A nanobody against a bacterial response regulator, residue by residue

The surface we are looking at is a patch of helix and loop: small nonpolar side chains in the middle, with charged and polar ones around them. It belongs to a bacterial response regulator with a CheY-like receiver domain, an AAA-type ATPase domain and a DNA-binding domain; the sequence shown may cover only part of that protein. The binder is a nanobody, a single antibody domain that reaches its target mainly through three loops, CDR1 to CDR3. Both the structures and the binding effects described here are computed from models, and no experiment has tested them.

Target sequence: MTNDGESSSRIKLLLVDDEEAYVRILAKRLTRRNFEVTTAFSGVAGIQAARKEDFDVAVLDLKMEDVDGIEVLKVFKRMAPDMEVIMLTGHGSEQAAREGIQFGAFDYLTKPCELEDLIMKINEASGKHRQSSE
Starting binder sequence: QVQLVETGGGLVQAGGSLRLSCAASGNIDSIDVMGWFRQAPGKQRELVAAIFSIGIALYADSVKGRFTISRDNTKGSVYLQMNSLKPEDTAVYYCAAIEEDSPTLTFGYWGRGTQVTVSS

Modelled complex:
């Protein structure tokens, strides 16, 4: 898959979650795993970030204070249909996650999740995204 | 810089309607997102609705189906049509904006606010 090699092999991630401490820790861990990570701490900020640059995968928390994560997902799929979205859900949000799959999300994971499980999902989603864009 | 001025607040009975307006002045071509926040006494300020320059709108769950945000890019204005008002909607409403090139992706411009009071 490498053209020049490393520049096209780094997966560009958008993390959207209003729990700033969690997101900062997760972003650091993913950056150490060679992902290019952009963080947004609200639904509005997430959409603004996705308007300004292209991402391979967004990791989207469904339970945010400003707006419903399902509404953010719908906007992402409308404005950036090739960007794959992995949803993060808390306990009691599994029905919303199933609805998100119907609206075009790639998959979901229940918080708390293992980093390796999230990385596996990101890699799977990124494979689908890059095949569609190529 | 951008300056924001809200109008249209007031007293209304439950079930009634109000329309808020916000006029932006200054470098309005640089504004990507405009929105409305509200703050009731003793409560945290919360997003009510936001609208992007391309017309995408987002709403807080508590107002979905009752409030409509709209935008006139030519005038640099944003509006909030508030229908089926409830006493719980009583708050100071603030217009806010994010510039296209904001490095923080946060609302950096704020109006002074306009009071909305919904009586039972």
């Amino acid at each position: 898959m490498t053209n020049d090699g490393e520049s096209s092999s780094r997966i560009k991630l958008l993390l959207v979650d209003d729990e700033e401490a969690y997101v900062r820790i997760l972003a650091k861990r993913l950056t150490r795993r060679n992902f290019e990570v952009t963080t947004a701490f609200s639904g509005v900020a997430g959409i603004q970030a996705a308007r300004k640059e292209d991402f391979d995968v967004a990791v989207l928390d469904l339970k945010m204070e400003d707006v419903d994560g399902i509404e953010v997902l719908k906007v992402f799929k409308r404005m950036a249909p090739d960007m794959e979205v992995i949803m993060l859900t808390g306990h009691g949000s599994e029905q919303a996650a199933r609805e998100g799959i119907q609206f075009g999300a790639f998959d979901y994971l229940t918080k708390p999740c293992e980093l390796e499980d999230l990385i596996m999902k990101i890699n799977e989603a990124s494979g689908k995204h890059r095949q569609s864009s190529e | 810089q951008v300056q924001l001025v809200e109008t249209g607040g007031g007293l209304v009975q439950a079930g009634g309607s109000l329309r808020l307006s916000c006029a932006a002045s200054g470098n309005i071509d640089s504004i990507d997102v405009m929105g409305w926040f509200r703050q009731a006494p003793g409560k945290q300020r919360e997003l009510v609705a936001a609208i992007f320059s391309i017309g995408i709108a987002l709403y807080a769950d508590s107002v979905k189906g009752r409030f409509t945000i709209s935008r006139d890019n030519t005038k640099g204005s944003v509006y909030l049509q508030m229908n089926s008002l409830k006493p719980e909607d009583t708050a100071v409403y603030y217009c806010a904006a994010i510039e296209e090139d904001s490095p923080t992706l946060t609302f950096g411009y704020w109006g002074r606010g306009t009071q909305v009071t919904v009586s039972s």

Residues are counted straight along each chain, not by an antibody numbering scheme. On the target, one helical stretch offers V44, A45, I47, Q48, A49, R51 and K52, and another offers E71, V75 and R78. The loop residues D66, V67 and D68 complete the patch. On the binder, CDR2 lays F52, I54, I56 and L58 across the nonpolar parts, CDR1 brings D32 to Q48 and R51, and CDR3 covers the Q48 side with L105 and its neighbors. Each candidate below is one change made to the current lead, which at first is the starting design.

1. The first candidate is D32N, in CDR1. The binder's D32 hydrogen-bonds to target Q48 and forms a salt bridge with target R51. Should D32N be adopted, the target is predicted to be held about equally tightly, so the current lead stays. In the model, N32 hydrogen-bonds to both Q48 and R51, and the binder's E100 gains a salt bridge with R51, while some packing by F52, I98 and L105 is lost. Asparagine is polar but uncharged, so the likely reading is that its hydrogen bonds, with help from E100, make up for the lost charge.

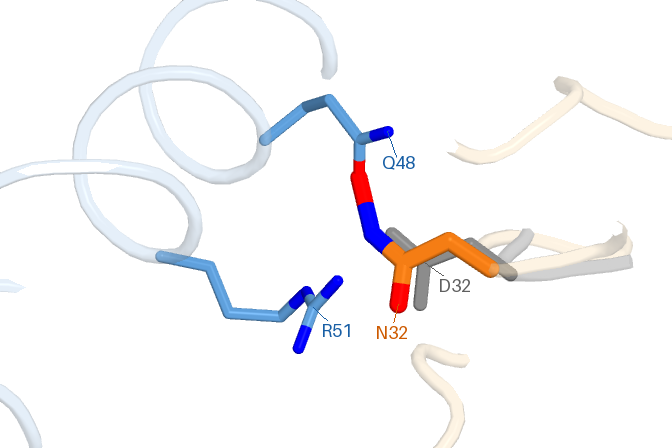
D32N in close-up, with the old side chain in gray, the new one in orange and target residues Q48 and R51 in blue. Dashes in these pictures mark polar contacts in a single prediction; the text follows the consensus of the predictions, so the two can differ.

2. Next comes F107I, late in CDR3, where the binder's F107 packs against target V44. F107I, as modelled: binding holds roughly steady versus the current lead, which is kept. I107 has no lasting contact with the target. Elsewhere, L105 now reaches V44, P103 reaches F41 and K64 packs on E71, but D32 loses its hydrogen bond to Q48, and contacts from I98 and E100 go too. Isoleucine is smaller than phenylalanine and has no ring, so losing touch with V44 is unsurprising; the gains elsewhere may offset it.

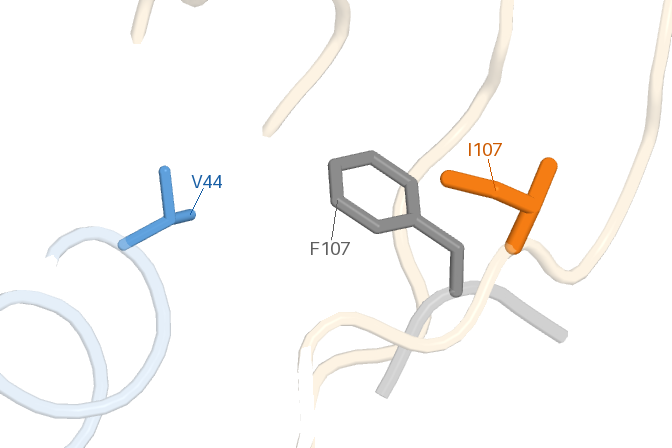
F107I in close-up, shown with target residue V44.

3. The third candidate returns to CDR1 with D32E. The residue being replaced is again the one that bonds to Q48 and pairs with R51. According to the prediction, the D32E variant binds the target worse than the current lead, and it is set aside. The model cannot place E32 with confidence, so its contacts are unknown. Glutamate carries the same negative charge on a longer side chain, which suggests that length matters here as well as charge.

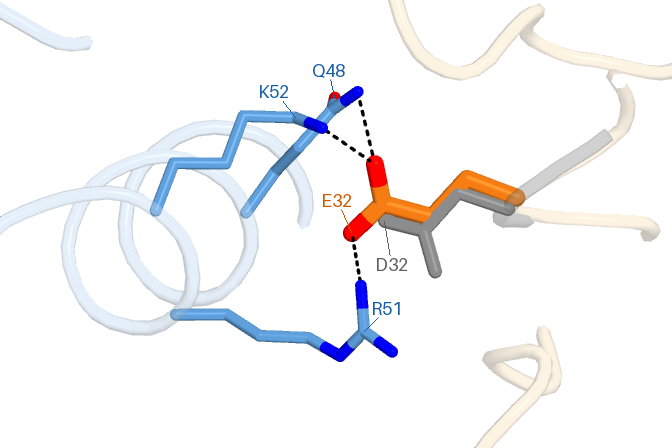
D32E in close-up, shown with target residues Q48, R51 and K52.

4. Now L105E, in the middle of CDR3. The binder's L105 lies against target A45, Q48, A49 and K52. Following L105E, this binder is expected to bind the target far less tightly, and the lead does not move. E105 has no dependable position in the model. A charged side chain is a poor substitute for leucine against the two alanines, and the positive charge of nearby K52 apparently does not make up the difference.

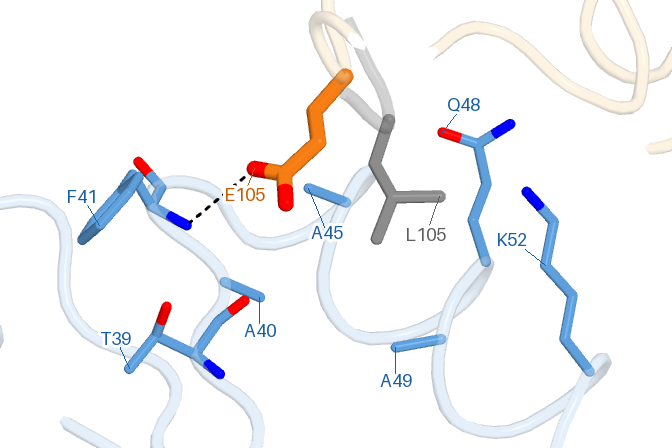
L105E in close-up, shown with target residues T39, A40, F41, A45, Q48, A49 and K52.

5. The next candidate is I56T, in CDR2, where the binder's I56 packs on target V75. Should I56T be adopted, the target will, by the prediction, be held much more weakly, so I56 remains. The placement of T56 is uncertain. Threonine is smaller and more polar than isoleucine, so it probably gives V75 a poorer nonpolar partner.

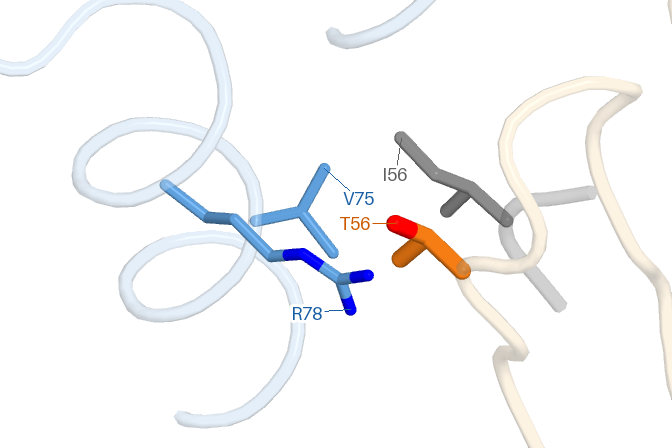
I56T in close-up, shown with target residues V75 and R78.

6. Back in CDR3, the change is E100A. The binder's E100 hydrogen-bonds to target K52, but through its backbone, not its side chain. E100A, as modelled: binding improves over the current lead, and this candidate becomes the new one. A100 makes only slight contact with Q48 and K52. Those contacts do not explain the gain. What can be inferred is narrower: the glutamate side chain is not needed here, even with positively charged residues nearby.

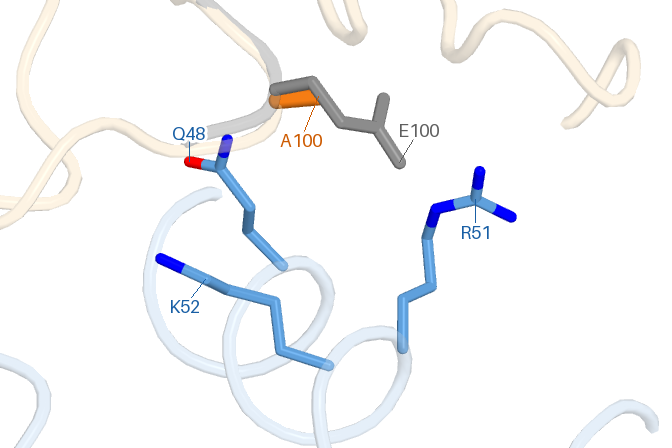
E100A in close-up, shown with target residues Q48, R51 and K52.

7. On this new lead, the next change is F52L, in CDR2. The binder's F52 spans target V44, I47, Q48 and R51, more of the surface than most of its neighbors. According to the prediction, the F52L variant binds the target far worse than the current lead, so the phenylalanine stays. L52 cannot be placed reliably. Leucine is nonpolar too, but smaller and without an aromatic ring, and it probably cannot cover the same four residues.

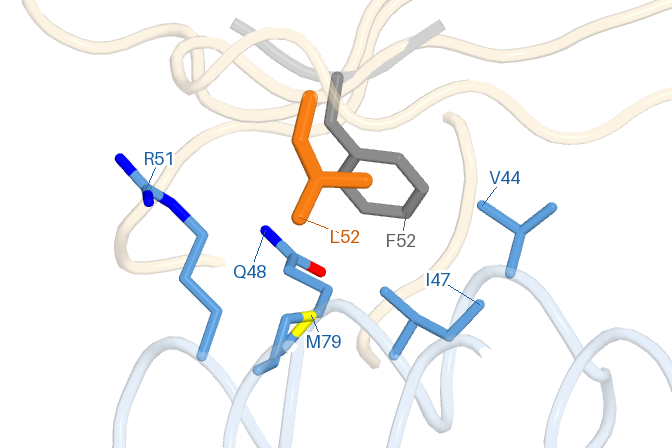
F52L in close-up, shown with target residues V44, I47, Q48, R51 and M79.

8. I56 comes up again, this time as I56L. The original isoleucine packs on target V75. Following I56L, this binder is expected to bind the target far less tightly, and the lead is unchanged. Yet L56 still packs on V75, so the listed contacts do not account for the size of the loss. The two side chains have the same atoms, branched differently, so shape may be what counts.

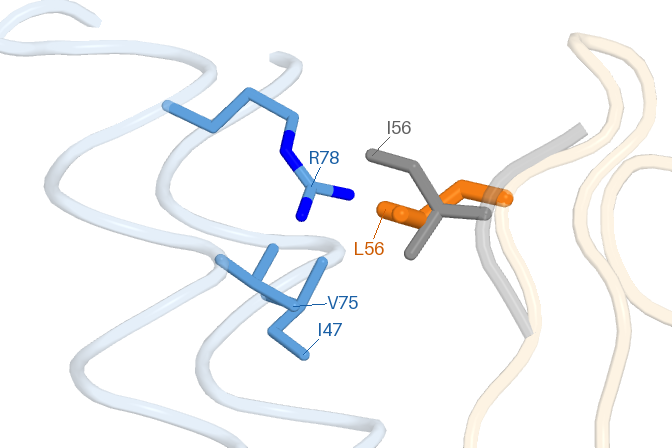
I56L in close-up, shown with target residues I47, V75 and R78.

9. The ninth candidate is I54E, also in CDR2, where the binder's I54 packs against target R51. Should I54E be adopted, the target will, by the prediction, be held much more weakly, and I54 is retained. On paper, a glutamate facing an arginine looks attractive, but the model finds no trustworthy position for E54. The likely lesson is that opposite charge alone does not replace the nonpolar packing, and D32 already pairs with R51.

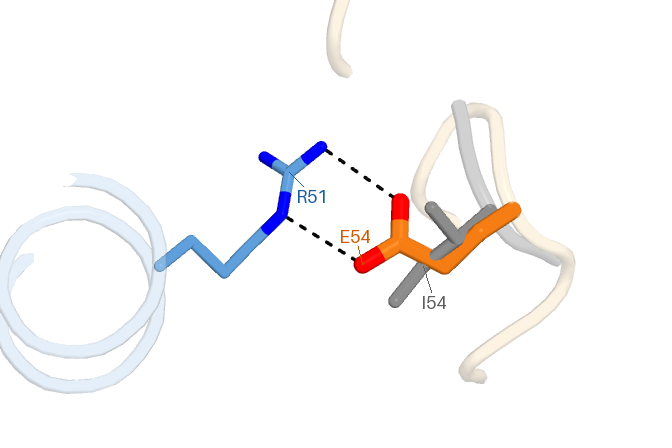
I54E in close-up, shown with target residue R51.

10. At the far end of CDR2, the change is L58I. The binder's L58 packs on target V44, I47 and V67. L58I, as modelled: binding deteriorates versus the current lead, which carries on as before. I58 keeps I47 and V67 but loses V44, and F52 loses V44 as well, while I56 picks up M79. Isoleucine is as nonpolar as leucine, so the difference is probably one of shape, with V44 left less well covered.

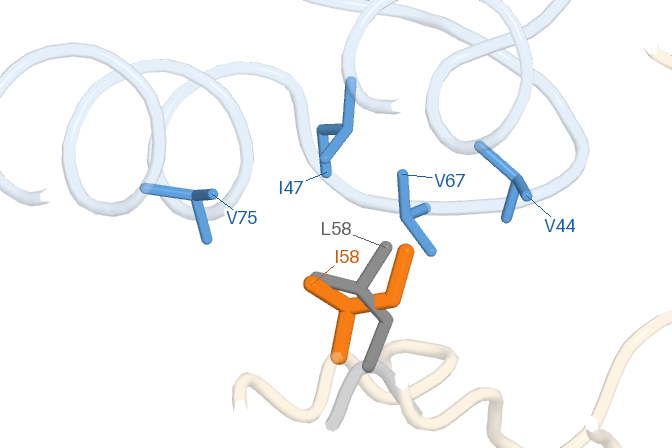
L58I in close-up, shown with target residues V44, I47, V67 and V75.

11. The next candidate is S102Q, in CDR3. In the current lead, the binder's S102 makes a backbone hydrogen bond to target K52. According to the prediction, the S102Q variant binds the target far worse than the current lead, so the serine stays. Q102 has no confident placement, and the contacts say little about why. Glutamine is much larger than serine, so one possibility is that its bulk disturbs the loop.

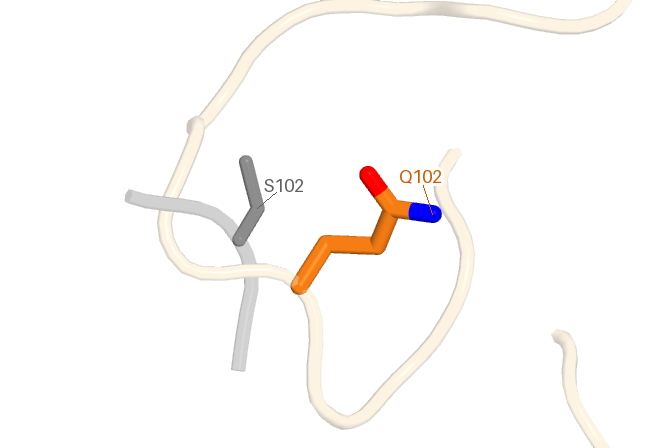
S102Q in close-up, with no target residue near enough to be drawn.

12. Position 105 returns with L105H. As before, the leucine packs on target A45, Q48, A49 and K52. Following L105H, this binder is expected to bind the target far more tightly, and it takes over as the current lead. H105 still packs on A45, Q48 and A49, gives up K52, and adds a hydrogen bond to Q48. Histidine combines a ring that can pack with polar atoms that can hydrogen-bond, which probably suits a spot where alanines sit beside a glutamine.

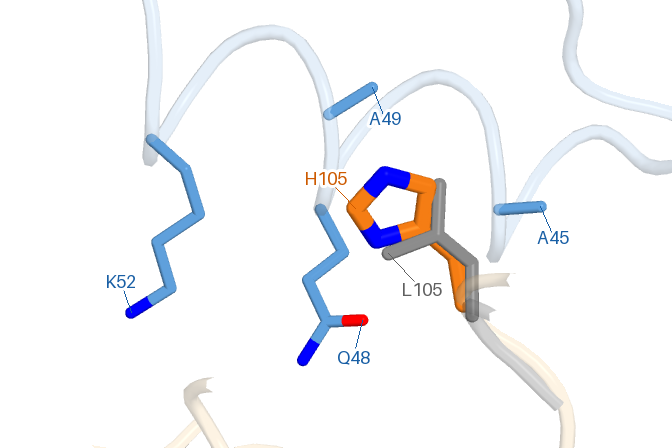
L105H in close-up, shown with target residues A45, Q48, A49 and K52.

13. With histidine in place, the change is I56K, once more at the CDR2 residue that packs on target V75. Should I56K be adopted, the target will, by the prediction, be held much more weakly, so the isoleucine is kept. K56 still packs on V75, and S53 gains a hydrogen bond to R51. But the new positive charge lies close to target R78, also positive, and that repulsion is a plausible part of the loss.

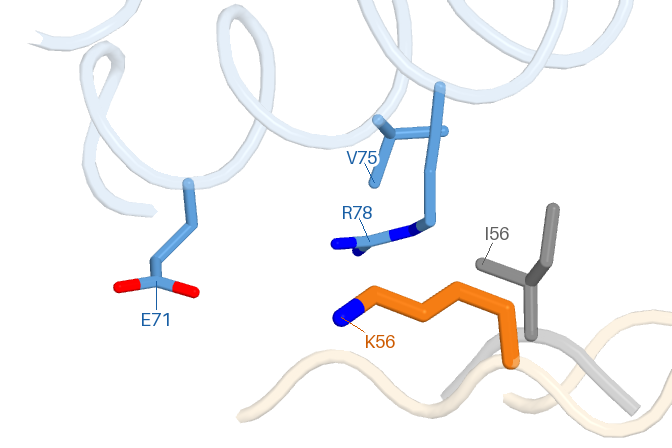
I56K in close-up, shown with target residues E71, V75 and R78.

14. Then A100V, in CDR3, where the binder's A100 makes only slight contact with target Q48 and K52. A100V, as modelled: binding holds roughly steady versus the current lead, and the alanine is kept. V100 touches the same two residues just as lightly. Valine is only a little larger and equally nonpolar, so similar binding is a reasonable result at a position with so little contact.

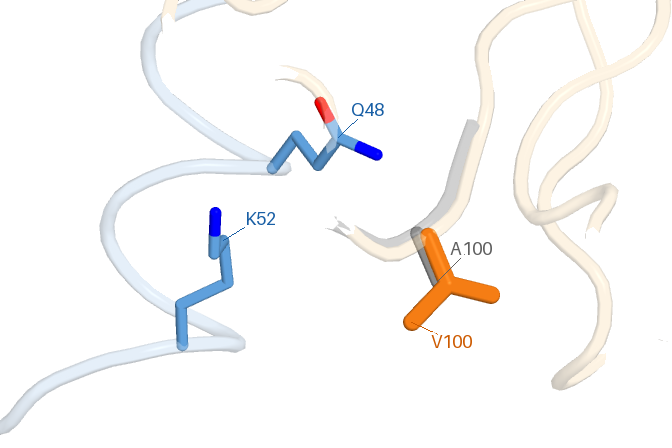
A100V in close-up, shown with target residues Q48 and K52.

15. Last is L58Y, at the CDR2 leucine that packs on target V44, I47 and V67. According to the prediction, the L58Y variant binds the target far worse than the current lead, and L58 stays. Y58 has no reliable position in the model. Tyrosine is bulkier than leucine and carries a polar hydroxyl, so it probably fits poorly among these three nonpolar residues.

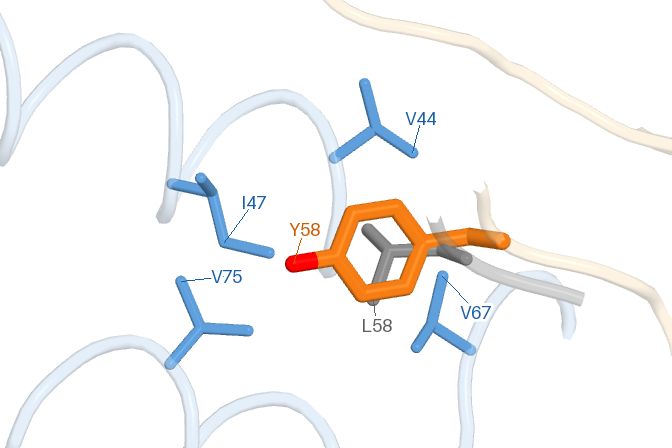
L58Y in close-up, shown with target residues V44, I47, V67 and V75.

The best design overall is therefore the start with E100A/L105H, predicted to bind far more tightly than the starting nanobody, through an interface modelled with moderate confidence.

Final binder sequence: QVQLVETGGGLVQAGGSLRLSCAASGNIDSIDVMGWFRQAPGKQRELVAAIFSIGIALYADSVKGRFTISRDNTKGSVYLQMNSLKPEDTAVYYCAAIEADSPTHTFGYWGRGTQVTVSS

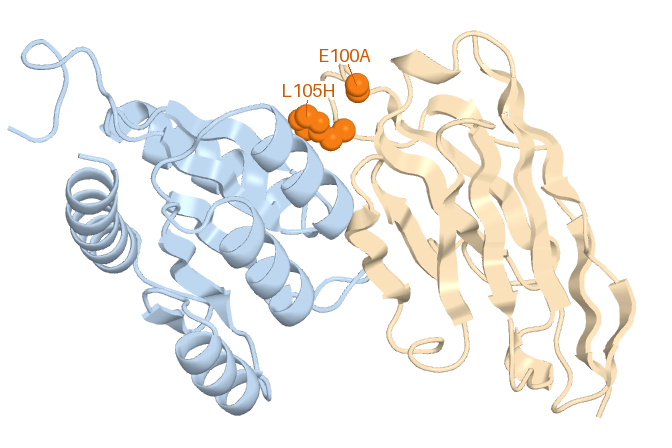
The whole final complex, with the target in pale blue, the binder in pale orange and the side chains that differ from the start as orange spheres.

So what does this target want from a binder? The predictions favor a nonpolar CDR2 that matches the surface closely. Across V44, I47, Q48 and R51 they favor the broad aromatic F52 over leucine. Facing V75 they favor isoleucine at 56, where threonine, leucine and lysine all cost a great deal, and a positive charge also meets R78. Over V44, I47 and V67 they favor leucine at 58, with isoleucine worse and tyrosine much worse. Against R51, I54 is favored over glutamate, the only alternative tried.

Around Q48, the favored side chains are those that combine packing with hydrogen bonding. Histidine at 105 does both beside A45 and A49, while glutamate there is strongly disfavored. At 32, a short polar side chain works, whether aspartate or asparagine, and the longer glutamate does not. Position 100 does well with a small nonpolar residue, though the contacts leave its benefit unexplained. Position 102 favors serine over the larger glutamine, and 107 tolerates a change from phenylalanine to isoleucine, at least in the starting design.

One feature remains untested: the binder's D61 sits near target D68, and both are negative. The general caution is to avoid placing charge where the surface is nonpolar, and not to assume that a similar side chain will fit as well as the original.